User: The target is a LysR family transcriptional regulator from Pseudomonadota.

Target sequence: MLDLRRLRYFVALADELHFGRAAQRLHVAQPPLTRQIGLLEAELEFPLFQRTSRTVQLTTAGRRFLPFARAIVDDCVRAEDYARKLARGTAGS

Starting nanobody: EVQLVESGGGLVQTGDSLRLSCAASGSFLFFYNTAWFRQAPGKQRELVARVTDDGDAQYADFAKVRFTISRDTAKQTVYLQMSSLRPEDTAVYYCAVDRAYKDYWGQGTQVTVSS

This is the structural model for those sequences.
Amino acid sequence: MLDLRRLRYFVALADELHFGRAAQRLHVAQPPLTRQIGLLEAELEFPLFQRTSRTVQLTTAGRRFLPFARAIVDDCVRAEDYARKLARGTAGS
Amino acid sequence: EVQLVESGGGLVQTGDSLRLSCAASGSFLFFYNTAWFRQAPGKQRELVARVTDDGDAQYADFAKVRFTISRDTAKQTVYLQMSSLRPEDTAVYYCAVDRAYKDYWGQGTQVTVSS
């Protein structure tokens, strides 16, 4: 089952193409970010990024997977916001 | 759009404690990773503490013993409990949050620690 944290970290890294900047934007240390990307790639059984000594780029599979990852993360955020509104309406009525 | 609001700052004396809070203004928002930063006049903004959505916390060396970051998931509120405050802790404190893969920052709250 796809993990929401791994998808969030994937999208952030895809936007920044730099592990340090993505970690800063996510407010996490870089090693946990790197680990979560590796775990996602292992689960999917294909690389999402290719890395040289100085660059990070999406693979072809990464570029094709990105719209799905972004859609899932966006929908989950909307669902969580809606669920919180329901719970607060129930609690506060 | 969403506005983060820090509160709990003020003027205190050396040795005092303060609890800073951060929440979205008038709205229900789910936050994932959260952090507190501070900036003293003439200095660069620096990390104080951060915590991931699964509870993994990291602190700057100056904060490891005296400060605690936490969050209340029911209220979606982030806290910074500061104890044994010192004059060098005087700064504007900023809350930052990760909402999925985008971050948001508050306007800051002033903490002033007198001798």

Expert: All structures and binding outcomes here are a model's predictions, not measurements.

User: Binder S27, in CDR1, has no steady target contact. Which way does S27T shift affinity?

Expert: Sharply downward, by prediction. The mutant has no reliable pose, and the contacts don't explain why one added methyl matters so much.

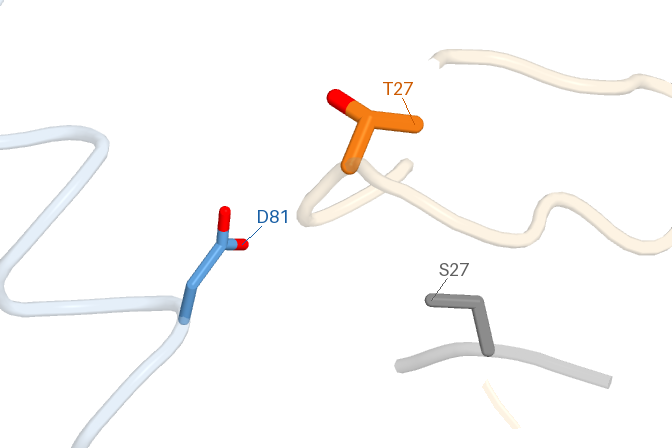
S27T laid onto the template's pose near target D81, with the old side chain gray, the new orange and target residues blue. The close-ups each come from a single predicted structure, whose polar contacts are dashed; the text counts only contacts that most of the models share.

User: Binder R99 touches target V77 and D81, while Y101 meets target V11, A12, R25, R70, V73 and D74. Is S27T with R99Q and Y101R deleterious?

Expert: Yes, it is predicted to be severely deleterious. No clear pose emerges, but S27T does that alone, so the other mutations can't be judged.

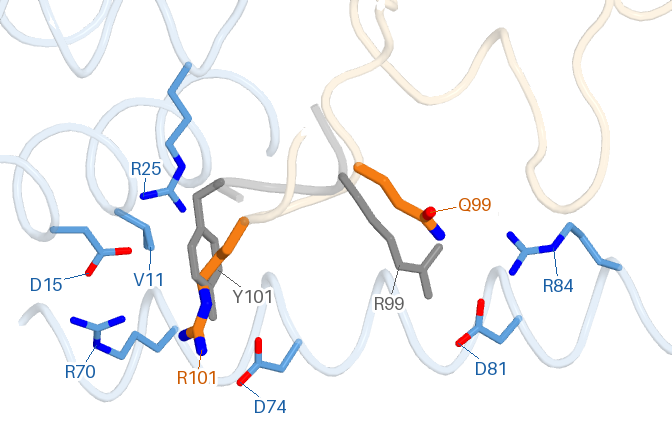
Y101R and R99Q with target D15, R25, D74 and D81.

User: Binder F31 has no steady contact, and D98 salt-bridges target R8 and rests against L26. Is S27T with F31L and D98G an improvement?

Expert: Yes, a predicted improvement, and it becomes the template. T27 hydrogen-bonds to target E80, L31 contacts target E80 and R8, and binder F28 shifts onto target E80 and A83. G98 only grazes the target. Glycine may give the loops room to settle, though no mutation can take sole credit.

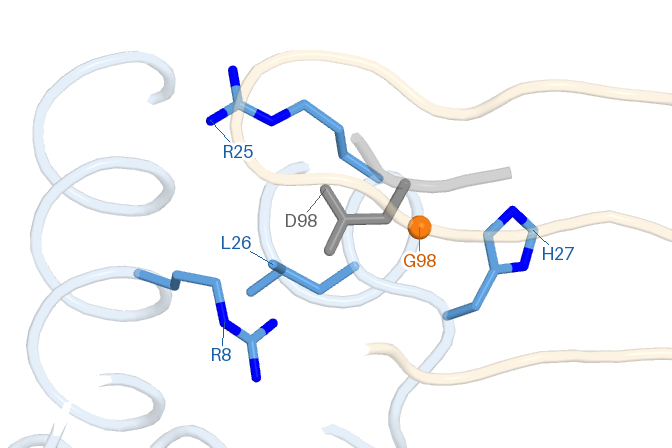
D98G with target R8, R25, L26 and H27.

User: Binder A100 bonds through its backbone to target R25. Is binding worse with A100Q plus the reversions T27S and G98D?

Expert: Yes, far worse in the model, with no dependable pose. Losing T27's bond and crowding CDR3 could both contribute.

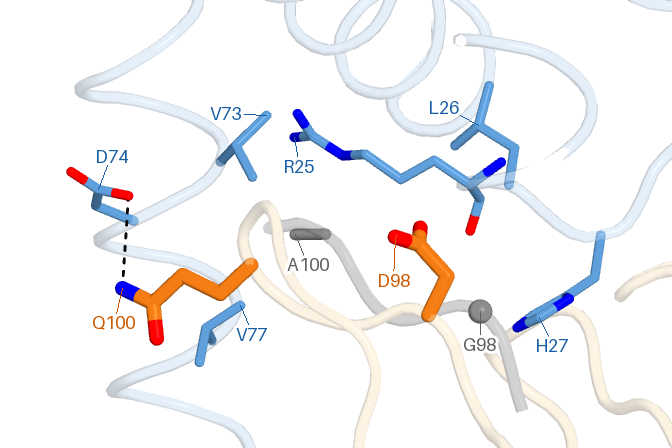
G98D and A100Q with target R25, L26, H27 and V73.

User: Binder Y101 now lies against target V11, V73 and D74, hydrogen-bonding to the last. Is binding preserved with Y101F?

Expert: No, predicted binding is greatly reduced, and the pose is uncertain. Only a hydroxyl is removed, which suggests that target D74 needs a polar partner.

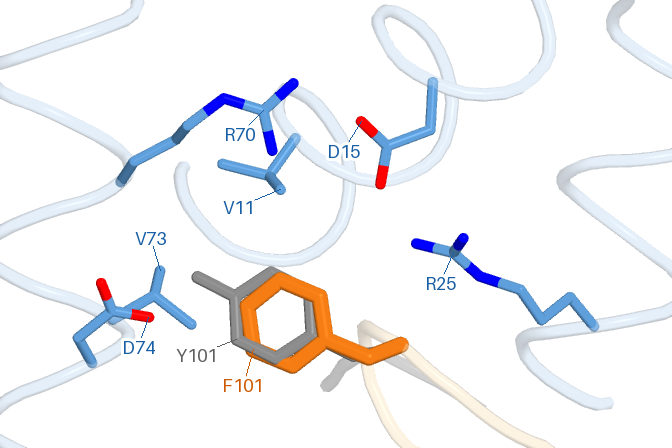
Y101F on the template's pose, near target V11, V73 and D74.

User: Binder F28 covers target E80, A83 and R84. Where does affinity go with F28N, T27S and G98Y?

Expert: It likely drops steeply. Y98 reaches target R25 and L26, but N28 has no steady contact, and binder S27 and L31 lose target E80. The new packing apparently can't make up for a loosened CDR1.

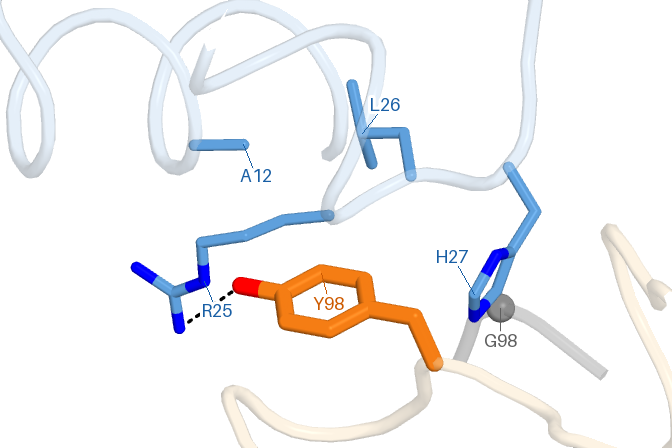
G98Y with target A12, R25, L26 and H27.

User: Binder F28 and L31 both touch target E80, and R99 salt-bridges target E80 and D81. Are F28E, L31D and R99V together harmful?

Expert: Yes, very harmful to predicted binding, leaving no credible pose. Two new carboxylates near target E80 probably repel it.

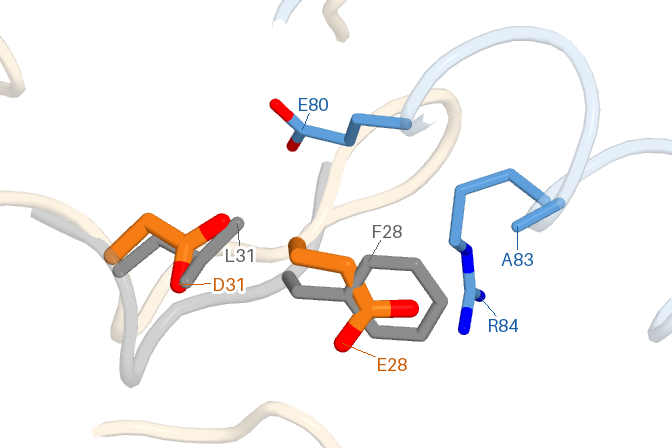
F28E and L31D on the template's pose, near target E80, A83 and R84.

User: Binder N33 hydrogen-bonds to target Y9 and the L26 backbone, while K102 brushes target R25. Does N33S with R99E and K102L improve on the template?

Expert: No, it is a large predicted step backward, without a settled pose. Serine may be too short for those bonds, and E99 would face acidic target residues.

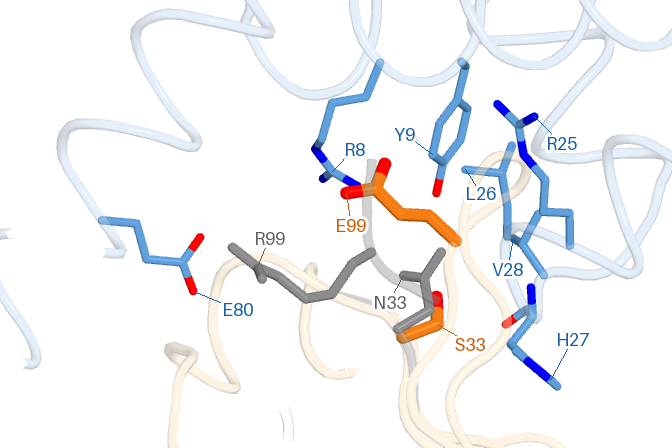
R99E and N33S on the template's pose, near target Y9, L26 and E80.

User: Binder A57 has no steady contact, while G98 and A100 sit by target R25. Is binding worse after A57T, G98D and A100L?

Expert: Yes, it is expected to be much worse. The model can't place the binder reliably, perhaps because larger side chains at 98 and 100 crowd the loop.

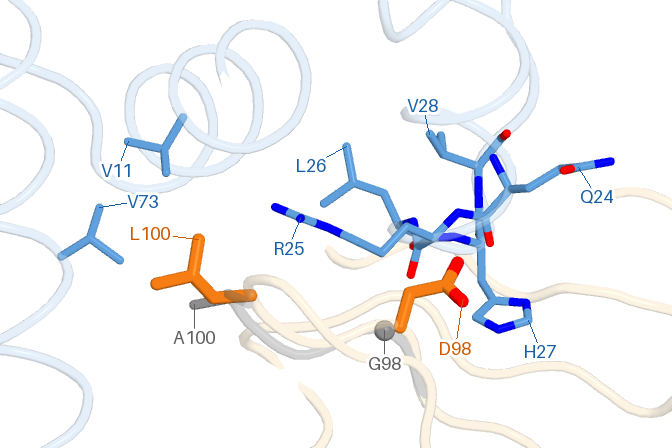
G98D and A100L on the template's pose, near target V11, R25 and L26.

User: Binder R50 lies on target V28 and A29, and binder A96 and D103 touch target H27, D103 with a hydrogen bond. Does binding survive R50Y, A96V and D103E?

Expert: No, computed binding falls sharply, with no trustworthy pose. Extra bulk around target H27 may spoil a close fit.

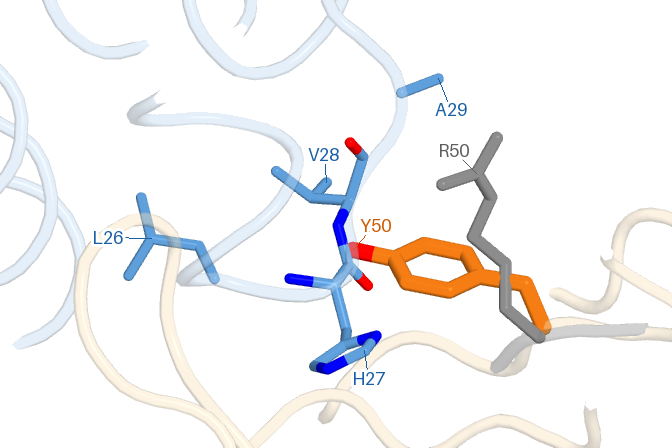
R50Y on the template's pose, near target H27, V28 and A29.

User: Binder R99 pairs with target E80 and D81. Which way does R99Q alone move affinity?

Expert: Strongly upward, by prediction, and this mutant becomes the template. Q99 only skims target R25, L26 and V77. Binder T27 and F28 lose their bonds to target E80, but backbone bonds appear from binder E1 to target D81 and from binder A24 and T27 to target R84. A smaller, neutral side chain may allow a seating worth more than the salt bridges.

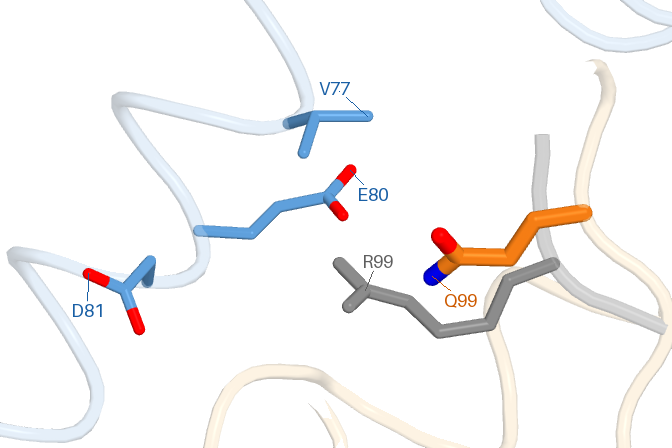
R99Q with target V77, E80 and D81.

User: Binder T27 bonds to target R84, D53 to target R5, and D103 to target H27. Is combining T27N, D53P and D103G deleterious?

Expert: Yes, strongly so in the prediction, which finds no firm pose. Removing both aspartates plausibly costs two anchors, and proline may distort CDR2.

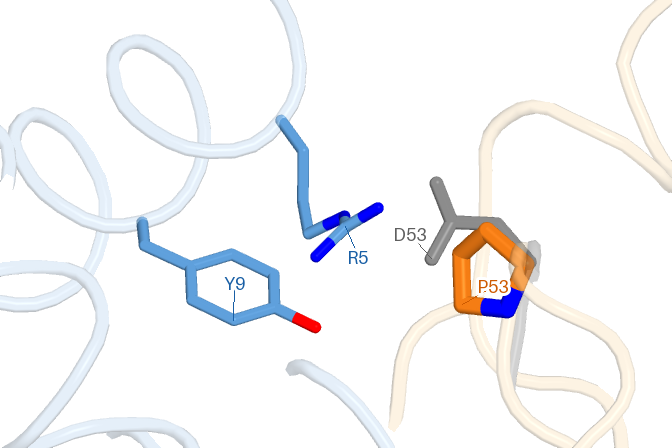
D53P on the template's pose, near target R5 and Y9.

User: Binder A100 now nestles against target R8 and V11, keeping its backbone bond to R25. Is A100Q an improvement?

Expert: No, a predicted step backward. Q100 hydrogen-bonds to target R8 and reaches V73, but binder E1 and A24 lose their backbone bonds. The longer side chain seems to gain local contacts at the expense of the overall fit.

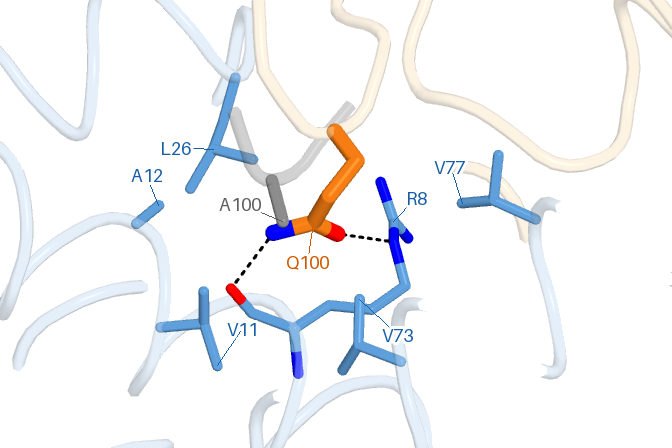
A100Q with target R8, V11 and V73.

User: Binder G98 and K102 lightly touch target R25, and D103 holds target H27. Is binding worse after G98Y, K102L and D103S?

Expert: Yes, modelled binding is far worse, with no convincing pose. Bulk at 98 and loss of the aspartate are both possible causes.

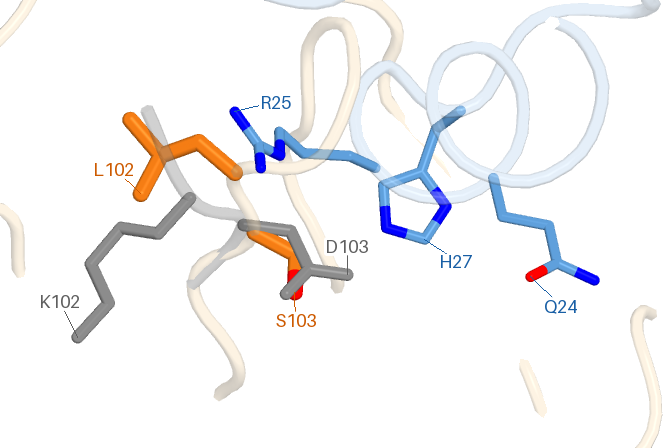
K102L and D103S on the template's pose, near target Q24, R25 and H27.

User: Binder F30 and T34 lack steady contacts, while Y101 touches target V11, R25 and D74. Is binding preserved with F30I, T34V and Y101R?

Expert: Preserved and improved, the model predicts, making this the template. R101 salt-bridges target D15 and D74 and keeps the backbone bond to R25, despite lying near the target's positive R70. Binder T27 regains its bond to target E80. Arginine is the likeliest contributor, although I30 and V34, still without steady contacts, could help indirectly.

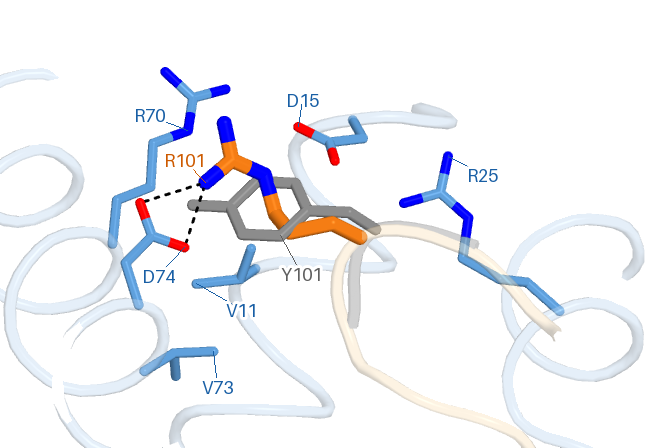
Y101R with target D15, R25, R70 and D74.

User: Binder G26 grazes target D81 and R84, L31 meets target R8 and E80, and R101 holds those salt bridges. How do G26S, L31N and R101F shift affinity?

Expert: Downward; affinity likely drops. S26 makes only glancing contacts, N31 hydrogen-bonds to target E80, and F101 rests on target V11, V73 and D74. That packing probably can't replace two salt bridges.

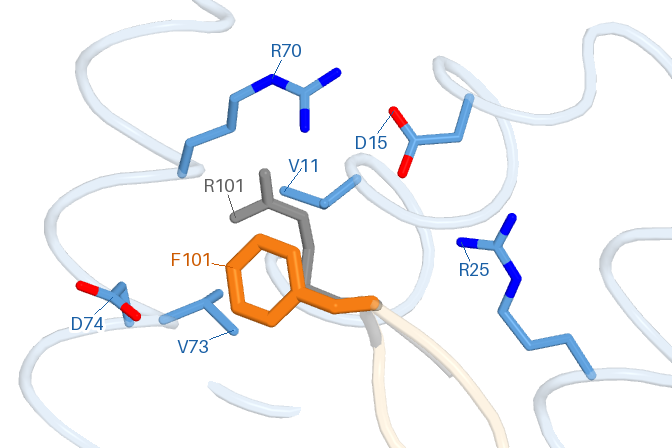
R101F with target V11, D15, V73 and D74.

User: Binder D53 salt-bridges target R5 and R8, while G26 and G98 make only faint contacts. Are G26Q, D53L and G98F together deleterious?

Expert: Yes, predicted binding suffers heavily, and the pose is unresolved. Leucine can't pair with the arginines, and replacing the glycines may strain the loops.

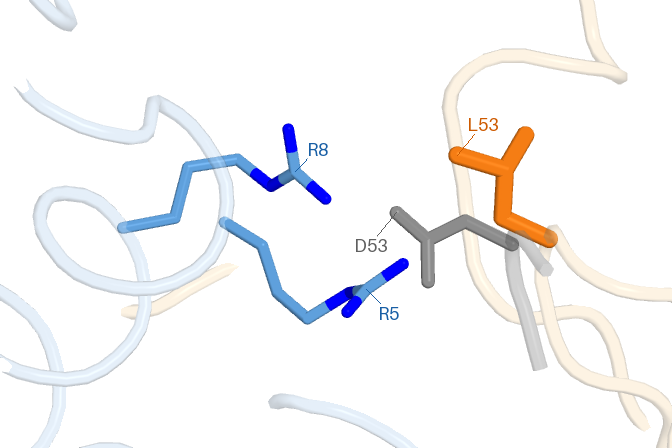
D53L on the template's pose, near target R5 and R8.

User: Which design is best overall?

Expert: The one carrying S27T, F30I, F31L, T34V, D98G, R99Q and Y101R, which is predicted to bind far better than the start. S27T, R99Q and Y101R fare badly as a trio on the starting sequence, so their value appears to depend on the other residues.

Final sequence: EVQLVESGGGLVQTGDSLRLSCAASGTFLILYNVAWFRQAPGKQRELVARVTDDGDAQYADFAKVRFTISRDTAKQTVYLQMSSLRPEDTAVYYCAVGQARKDYWGQGTQVTVSS

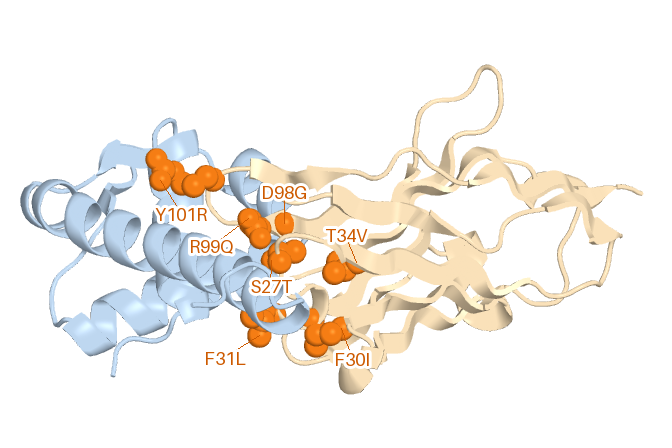
The final complex, with the target pale blue, the binder pale orange and side chains that differ from the start as orange spheres.

User: What does this target want from a binder?

Expert: The predictions favor matched charges at two patches: binder aspartates 53 and 54 at the target's R5 and R8, and a hydrogen-bond donor at 101 for target D74, preferably arginine, which also reaches target D15.

They favor binder T27, F28, L31 and Y32 along the target helix around E80, combining hydrophobic packing with hydrogen bonds. Target H27 sits among binder A35, F37, A96 and W105, with a hydrogen bond from binder D103. Nearby, binder N33 bonds to target Y9 and L26, and binder R50 covers target V28 and A29.

In CDR3, they favor glycine at 98, neutral glutamine at 99 and alanine at 100. Single mutations argue against arginine at 99, glutamine at 100 and phenylalanine at 101. Combined mutations argue, less directly, against bulk at 98, acids facing target E80, and removing binder D53 or D103.